# Mutations in a nanobody designed against a DUF4333 domain-containing protein

The target was a DUF4333 domain-containing protein from Nocardiaceae, possibly a single domain of it.

Target sequence: MRARPVTPSTALTGGIAEIACENAIEDQLKAPSTADFPDTNSKRISGGAFDVRGIVDSENAFGGTVRNYFGCTVAPAGYDKHRVTVNELTNN

Starting nanobody, numbered sequentially rather than by an antibody scheme: EVQLQASGGGLVQAGGSLRLSCAASRSIPGIRRSGWYRQAPGKQRELVASINSRGILYYPDSVKGRFAISRDNAENTVYLQMNSLKPEDTAVYYCNTFTKGKFSFWGQGTQVTVSS

The two are predicted to dock like this:
Amino acid sequence: MRARPVTPSTALTGGIAEIACENAIEDQLKAPSTADFPDTNSKRISGGAFDVRGIVDSENAFGGTVRNYFGCTVAPAGYDKHRVTVNELTNN
Amino acid sequence: EVQLQASGGGLVQAGGSLRLSCAASRSIPGIRRSGWYRQAPGKQRELVASINSRGILYYPDSVKGRFAISRDNAENTVYLQMNSLKPEDTAVYYCNTFTKGKFSFWGQGTQVTVSS
């Protein structure tokens, strides 16, 4: 069976890095379905990676609204595969 | 190496339906979330449906009630049922899987074109 030529359908860009980071942040939240991301941004860094930072508003375990600040590093990890490292998730 | 393959796109008249499939080349351990995104020319890729490891679903208002995501773990496949399609749904559709090991995997896109 001949492998289909694989175009880089999803090169790591700022937008793709932001998606990856937000998924990782949601995975750490108590009530991820309540999460709102009013401000997510990214900056290219070395190695083709991105530094992603932003704000997430969500409900805590008691139903109150909490604003957290987050940061991730998102790096290429293979063809169409990216690694996400959450560096910060805090509520100043 | 896990690869995701999206299929099922095509040309359909407004009001019609399509079912997209996203098949993984092998079992993916530790899936935390699977989702469908779409990207029209000149626009950013946007989420249209997701399902997490607990089966919790999410849809933005633009597709809620018309689109349905589902997962068949035995077949390593995630589906998107799209009903009542509109010209505004025209885009390339991509699937994504996020895992416990903090990896994000994408499939190649499948074109959906909805004519009036």

All structures and binding effects described here were predicted by computation, and none was measured.

## Tryptophan in place of Phe98

With tryptophan in place of Phe98 in the nanobody's CDR3 loop, the candidate ranked far lower than the starting design, which remained the baseline. Phe98 had rested against Asn23, Ala24 and Asp27 on a target helix, whereas the mutant could not be placed reliably. The larger indole ring may not have fitted that surface.

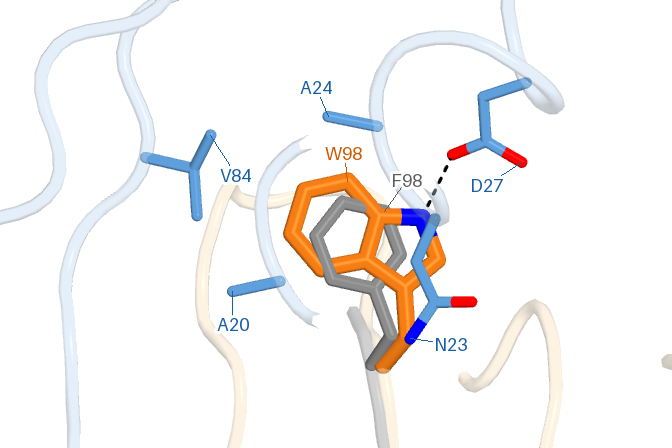
Tryptophan (orange) in place of Phe98 (gray), with target residues including Asn23, Ala24 and Asp27 in blue. In every panel, a dashed line is a polar contact in that particular model; some don't hold up in repeat predictions, and the text doesn't count them.

## Threonine in place of Phe103, valine in place of Ser104

This pair of CDR3 mutations brought a large predicted loss. Phe103 had covered target Ala77, Lys81 and Arg83, while Ser104 made a backbone-to-backbone hydrogen bond with target His82. No dependable complex emerged, and the effect of removing the ring could not be separated from that of adding a branched neighbor.

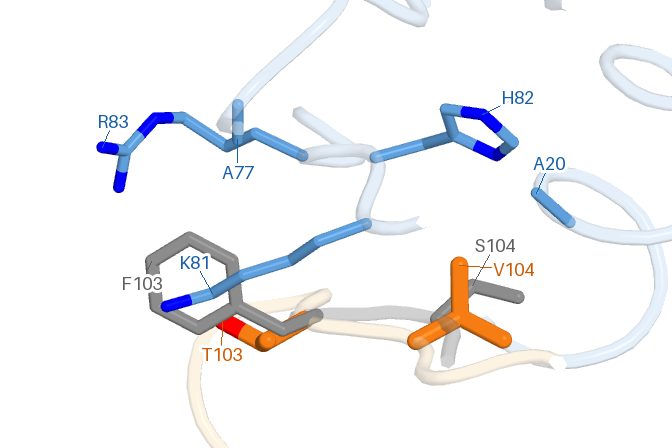
Thr103 and Val104 overlaid on the baseline pose, near target Ala77, Lys81, His82 and Arg83.

## Arginine in place of Ser104

Arginine at binder position 104 came out far behind in the prediction, with no convincing binding arrangement. The backbone bond to target His82 had held this position close to the target, probably leaving little room for a long, charged side chain.

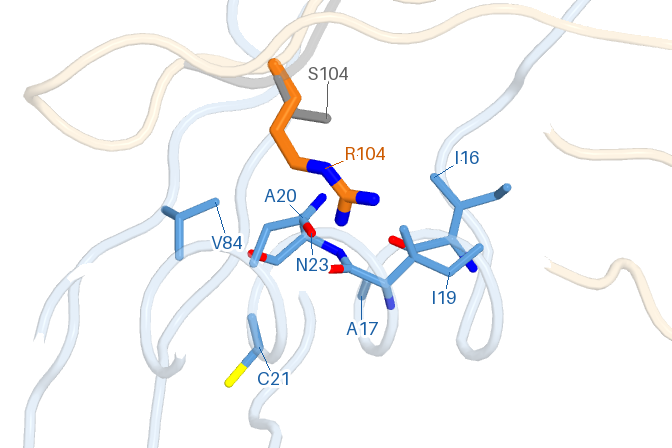
Arginine in place of Ser104, overlaid on the baseline pose near target Ile19, Ala20 and Asn23.

## Glutamate in place of Gly101

Predicted affinity was higher with glutamate in place of Gly101 in CDR3, and this candidate became the baseline. Glycine had made no consistent contact, and glutamate only grazed target Arg83. Elsewhere, binder Arg33 settled against target Asn23 and binder Asn96 hydrogen-bonded to it, while binder Gln108 left target Ser9. Attraction between the new negative charge and Arg83 may have helped, although no salt bridge appeared between them.

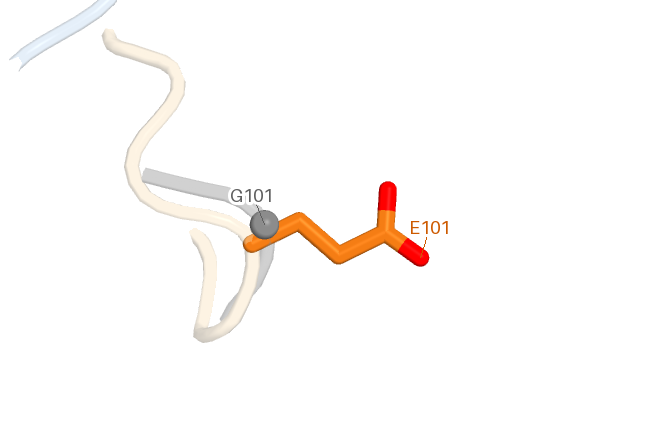
Glutamate in place of Gly101, with no target residue near enough to draw.

## Arginine in place of Ser104, alongside Glu101

On the Glu101 baseline, arginine in place of Ser104 again ranked far lower. Serine had maintained the backbone link to target His82, but the mutant's position on the target was uncertain. The added acidic residue evidently did not make arginine acceptable here.

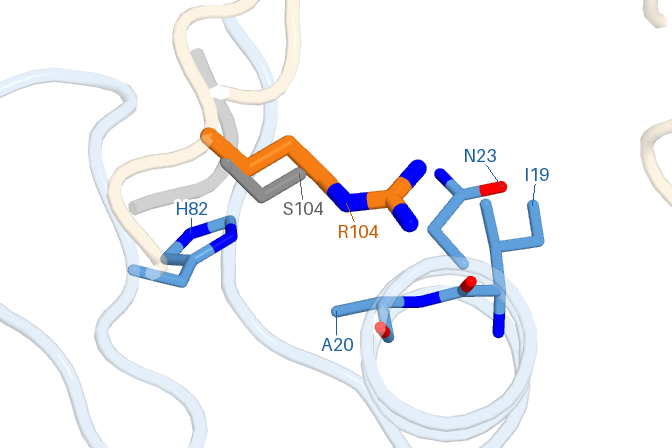
Arginine in place of Ser104, overlaid on the baseline pose near target Ile19, Ala20, Asn23 and His82.

## Asparagine in place of Arg32

The candidate with asparagine in place of Arg32 in CDR1 ranked about level with the baseline and was not kept. Arg32's salt bridge to target Asp27 gave way to a hydrogen bond, with packing preserved. Binder Arg33 formed its own salt bridge to Asp27, while its packing and binder Asn96's hydrogen bond at target Asn23 disappeared. The neighboring arginine may thus have compensated for the missing charge.

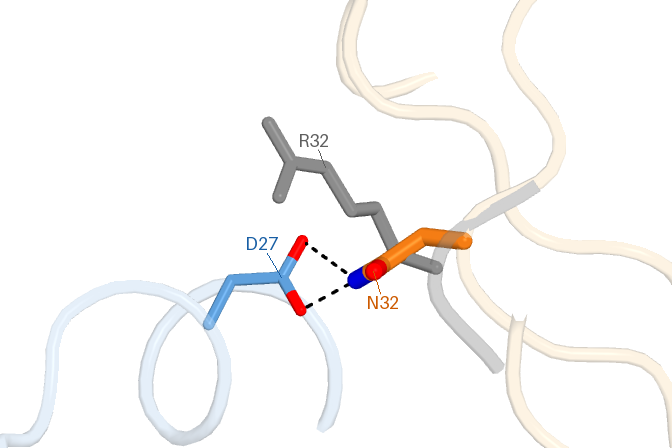
Asparagine in place of Arg32, beside target Asp27.

## Arginine in place of Lys102, aspartate in place of Ser104

Together, these CDR3 mutations made predicted affinity much lower. The backbone hydrogen bonds to target Val84 and His82 survived, and Asp104 pressed against target Ala20 and His82. However, Arg102 lacked the lysine's packing against Val84 and its salt bridge to target Asp27, and binder Asn96 lost its bond to target Asn23. Either these losses or the cost of partly burying a carboxylate could have been responsible.

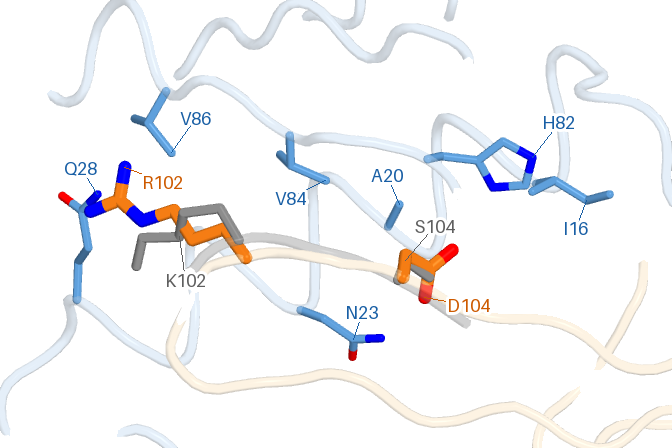
The new Arg102 and Asp104, with target Ala20, Asn23, His82 and Val84.

## Histidine in place of Ser104

A large predicted loss followed when histidine alone replaced Ser104. The baseline's backbone pairing with target His82 gave way to a poorly defined complex. Like arginine, the imidazole ring was plausibly too bulky for the site.

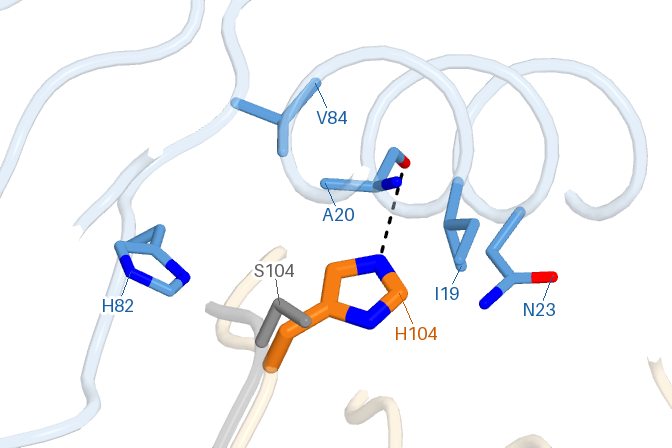
Histidine in place of Ser104, among target Ile19, Ala20, Asn23, His82 and Val84.

## Asparagine in place of Arg32, threonine in place of Ser104

This candidate, mutated in CDR1 and CDR3, came out far behind in the prediction. The original residues had engaged target Asp27 and His82, respectively, but no contacts could be trusted afterward. Because Asn32 alone had been about neutral, threonine was the likelier cause, suggesting that even an extra methyl group was poorly tolerated at position 104.

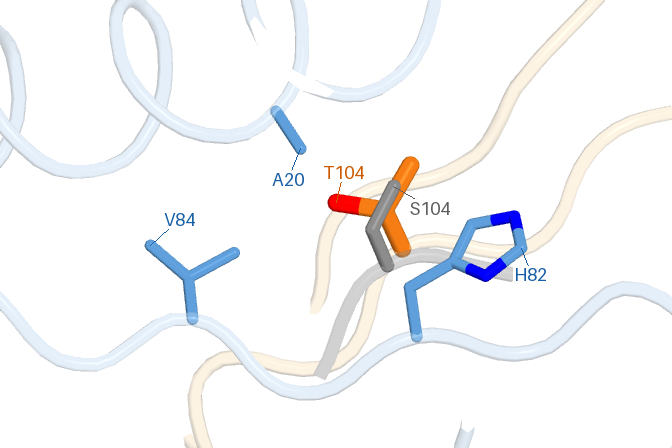
Threonine in place of Ser104, near target Ala20, His82 and Val84.

## Alanine in place of Ser104, isoleucine in place of Phe105

With these adjacent CDR3 mutations, the nanobody ranked far lower. Ser104 had bonded to target His82 and Phe105 had lain against target Lys81; the mutant found no clear binding mode. Alanine is smaller than serine, so crowding at 104 was an unlikely explanation. The missing hydroxyl, the branched isoleucine or both may have mattered.

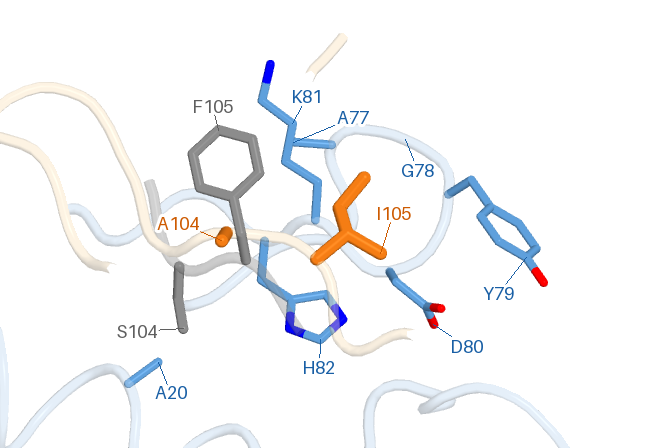
Ala104 and Ile105 overlaid on the baseline pose, near target Ala20, Asp80, Lys81 and His82.

## Proline in place of Lys102, asparagine in place of Phe103

Predicted affinity was far lower for this CDR3 pair, and the complex was not modeled with confidence. Lys102 had paired its backbone with target Val84, an arrangement that proline, rigid and lacking an amide hydrogen, could disrupt. Asparagine also removed the aromatic surface facing target Ala77, Lys81 and Arg83, so neither mutation could be singled out.

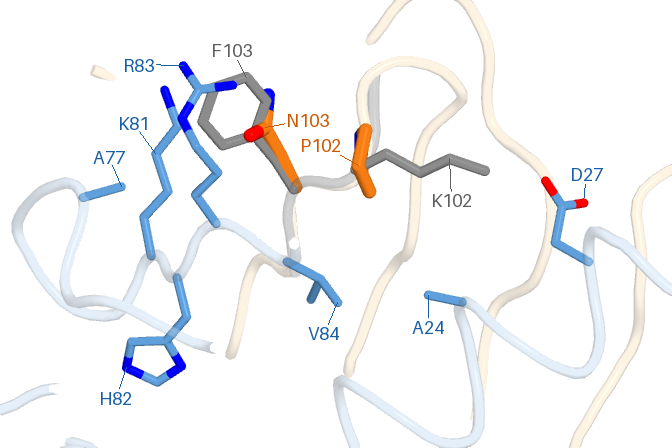
Pro102 and Asn103 overlaid on the baseline pose, near target Asp27, Ala77, Lys81, Arg83 and Val84.

## Glycine in place of Arg54, tyrosine in place of Phe103

These mutations, in CDR2 and CDR3 respectively, produced a predicted gain, and both joined Glu101 in the baseline. Position 54 had no persistent target contact before or after. Tyr103 preserved the ring's contacts with target Ala77, Lys81 and Arg83, and binder Glu101 gained a backbone hydrogen bond to Arg83. Binder Asn96 lost its bond to target Asn23, and binder Lys102 its salt bridge to target Asp27. The contacts did not clearly explain the gain or show which mutation supplied it.

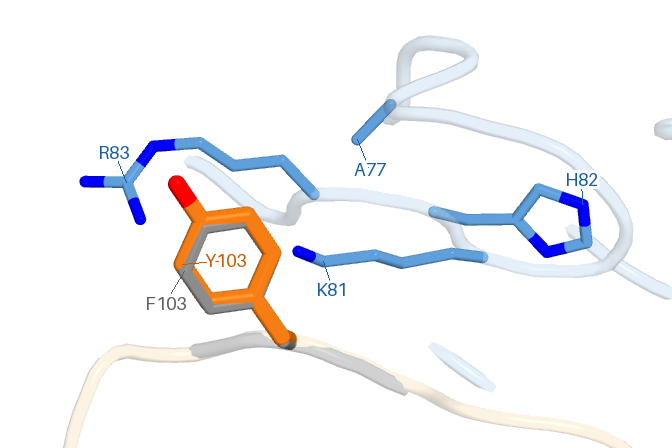
Tyrosine in place of Phe103, with target Ala77, Lys81, His82 and Arg83.

## Methionine in place of Phe105

Methionine at CDR3 position 105 came out ahead in the prediction and was carried forward. It lay against target Lys81 as phenylalanine had, and neighboring Ser104 gained contact with target Ala20. A flexible, unbranched side chain may have followed the lysine's hydrocarbon stem more easily, letting the loop settle closer.

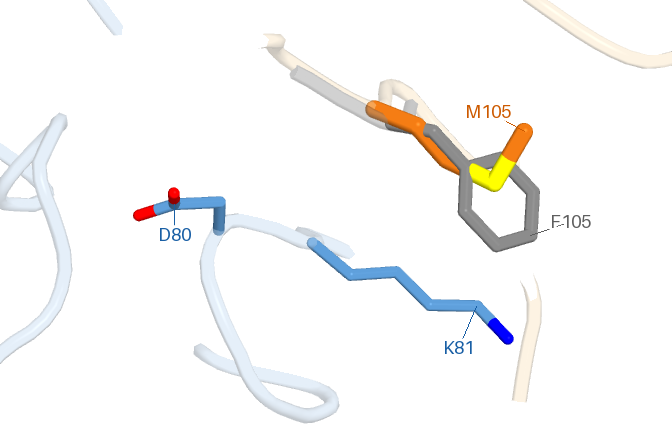
Methionine in place of Phe105, beside target Asp80 and Lys81.

## Phenylalanine in place of Arg33, leucine in place of Phe98

Combining these CDR1 and CDR3 mutations caused a large predicted loss. In the baseline, Arg33 had touched and hydrogen-bonded to target Asn23, while Phe98 spanned target Asn23, Ala24 and Asp27. The candidate had no reliable placement. It had given up both a hydrogen-bond donor and a flat ring facing the same helix, and either could have been important.

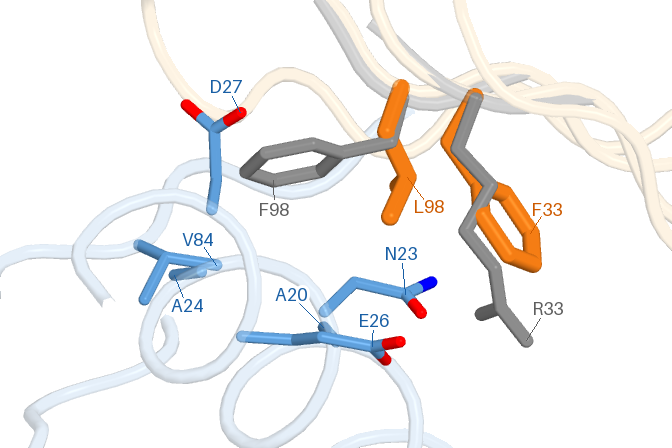
Phe33 and Leu98 overlaid on the baseline pose, near target Asn23, Ala24, Glu26 and Asp27.

## Tyrosine in place of Ile56

Predicted affinity was essentially unchanged with tyrosine in place of Ile56 in CDR2, and the baseline stood. Isoleucine had only brushed target Ser33, and tyrosine made no lasting contact, consistent with a peripheral position. A new backbone hydrogen bond from binder Gly107 to target Ser9 brought no evident benefit.

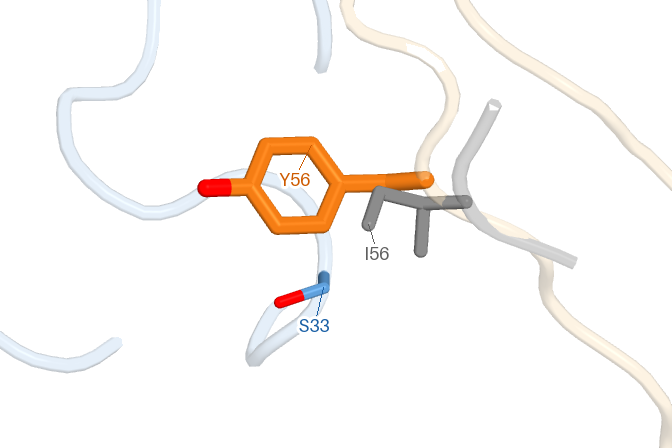
Tyrosine in place of Ile56, with target Ser33.

## Serine in place of Tyr103

The candidate carrying serine at CDR3 position 103 ranked far lower and yielded no credible complex. Tyrosine had stretched across target Ala77, Lys81 and Arg83, a patch that small, polar serine probably could not cover. This single mutation supported the importance of the ring, which earlier pairs had only suggested.

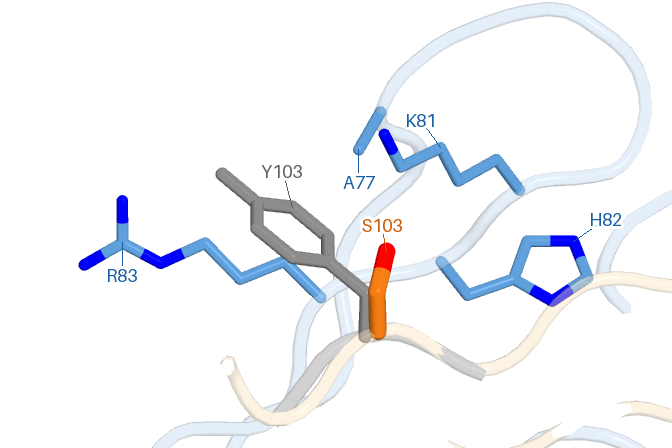
Serine in place of Tyr103, with target Ala77, Lys81, His82 and Arg83.

## Isoleucine in place of Ser104

Isoleucine at binder position 104 gave a large predicted loss. It kept the backbone bond to target His82 and extended serine's packing from target Ala20 to Asn23 and His82. However, binder Arg45 lost its hydrogen bond to target Thr10, and binder Lys102 its packing against target Val84. The bulkier side chain may have made local contacts by pushing other parts of the interface out of position.

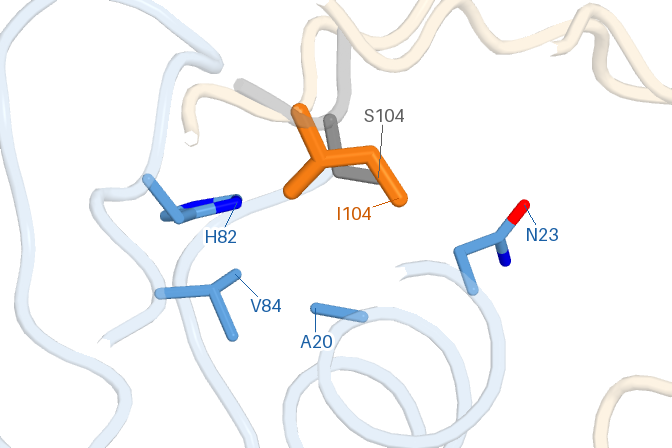
Isoleucine in place of Ser104, among target Ala20, Asn23, His82 and Val84.

## The final design

The best design carried glutamate in place of Gly101, glycine in place of Arg54, tyrosine in place of Phe103 and methionine in place of Phe105. It ranked far higher than the starting nanobody, and its interface was predicted with confidence.

Final sequence: EVQLQASGGGLVQAGGSLRLSCAASRSIPGIRRSGWYRQAPGKQRELVASINSGGILYYPDSVKGRFAISRDNAENTVYLQMNSLKPEDTAVYYCNTFTKEKYSMWGQGTQVTVSS

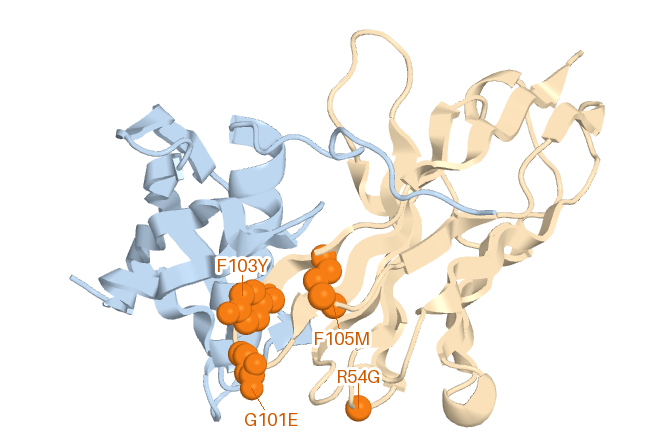
The final complex, with the target pale blue, the binder pale orange and side chains that differ from the start as orange spheres.

## What the predictions favored

The predictions favored a binder that paired its backbone with the target's, through Lys102, Ser104 and framework Trp106 opposite target Val84, His82 and Asp80. Along this stretch, they favored an aromatic ring at 103 over target Ala77, Lys81 and Arg83, a small serine at 104, and flexible, hydrophobic methionine at 105 against Lys81. Glutamate was preferred to glycine at 101, near Arg83.

Against the target's helical surface, the favored design kept Phe98, with polar partners for target Asp27 and Asn23 at binder positions 32 and 33. Arginine and asparagine served about equally at 32. Framework Tyr37, Arg45 and Trp106 together covered target Thr10, Ile16 and Ile19, although alternatives there were untested.

The clearest things to avoid were tryptophan at 98, loss of the ring at 103, and larger residues at 104, where every replacement tried, alone or paired, ranked far lower. Mutations at 33 and 102 also accompanied large predicted losses, but only in combinations, so the case against them was less certain.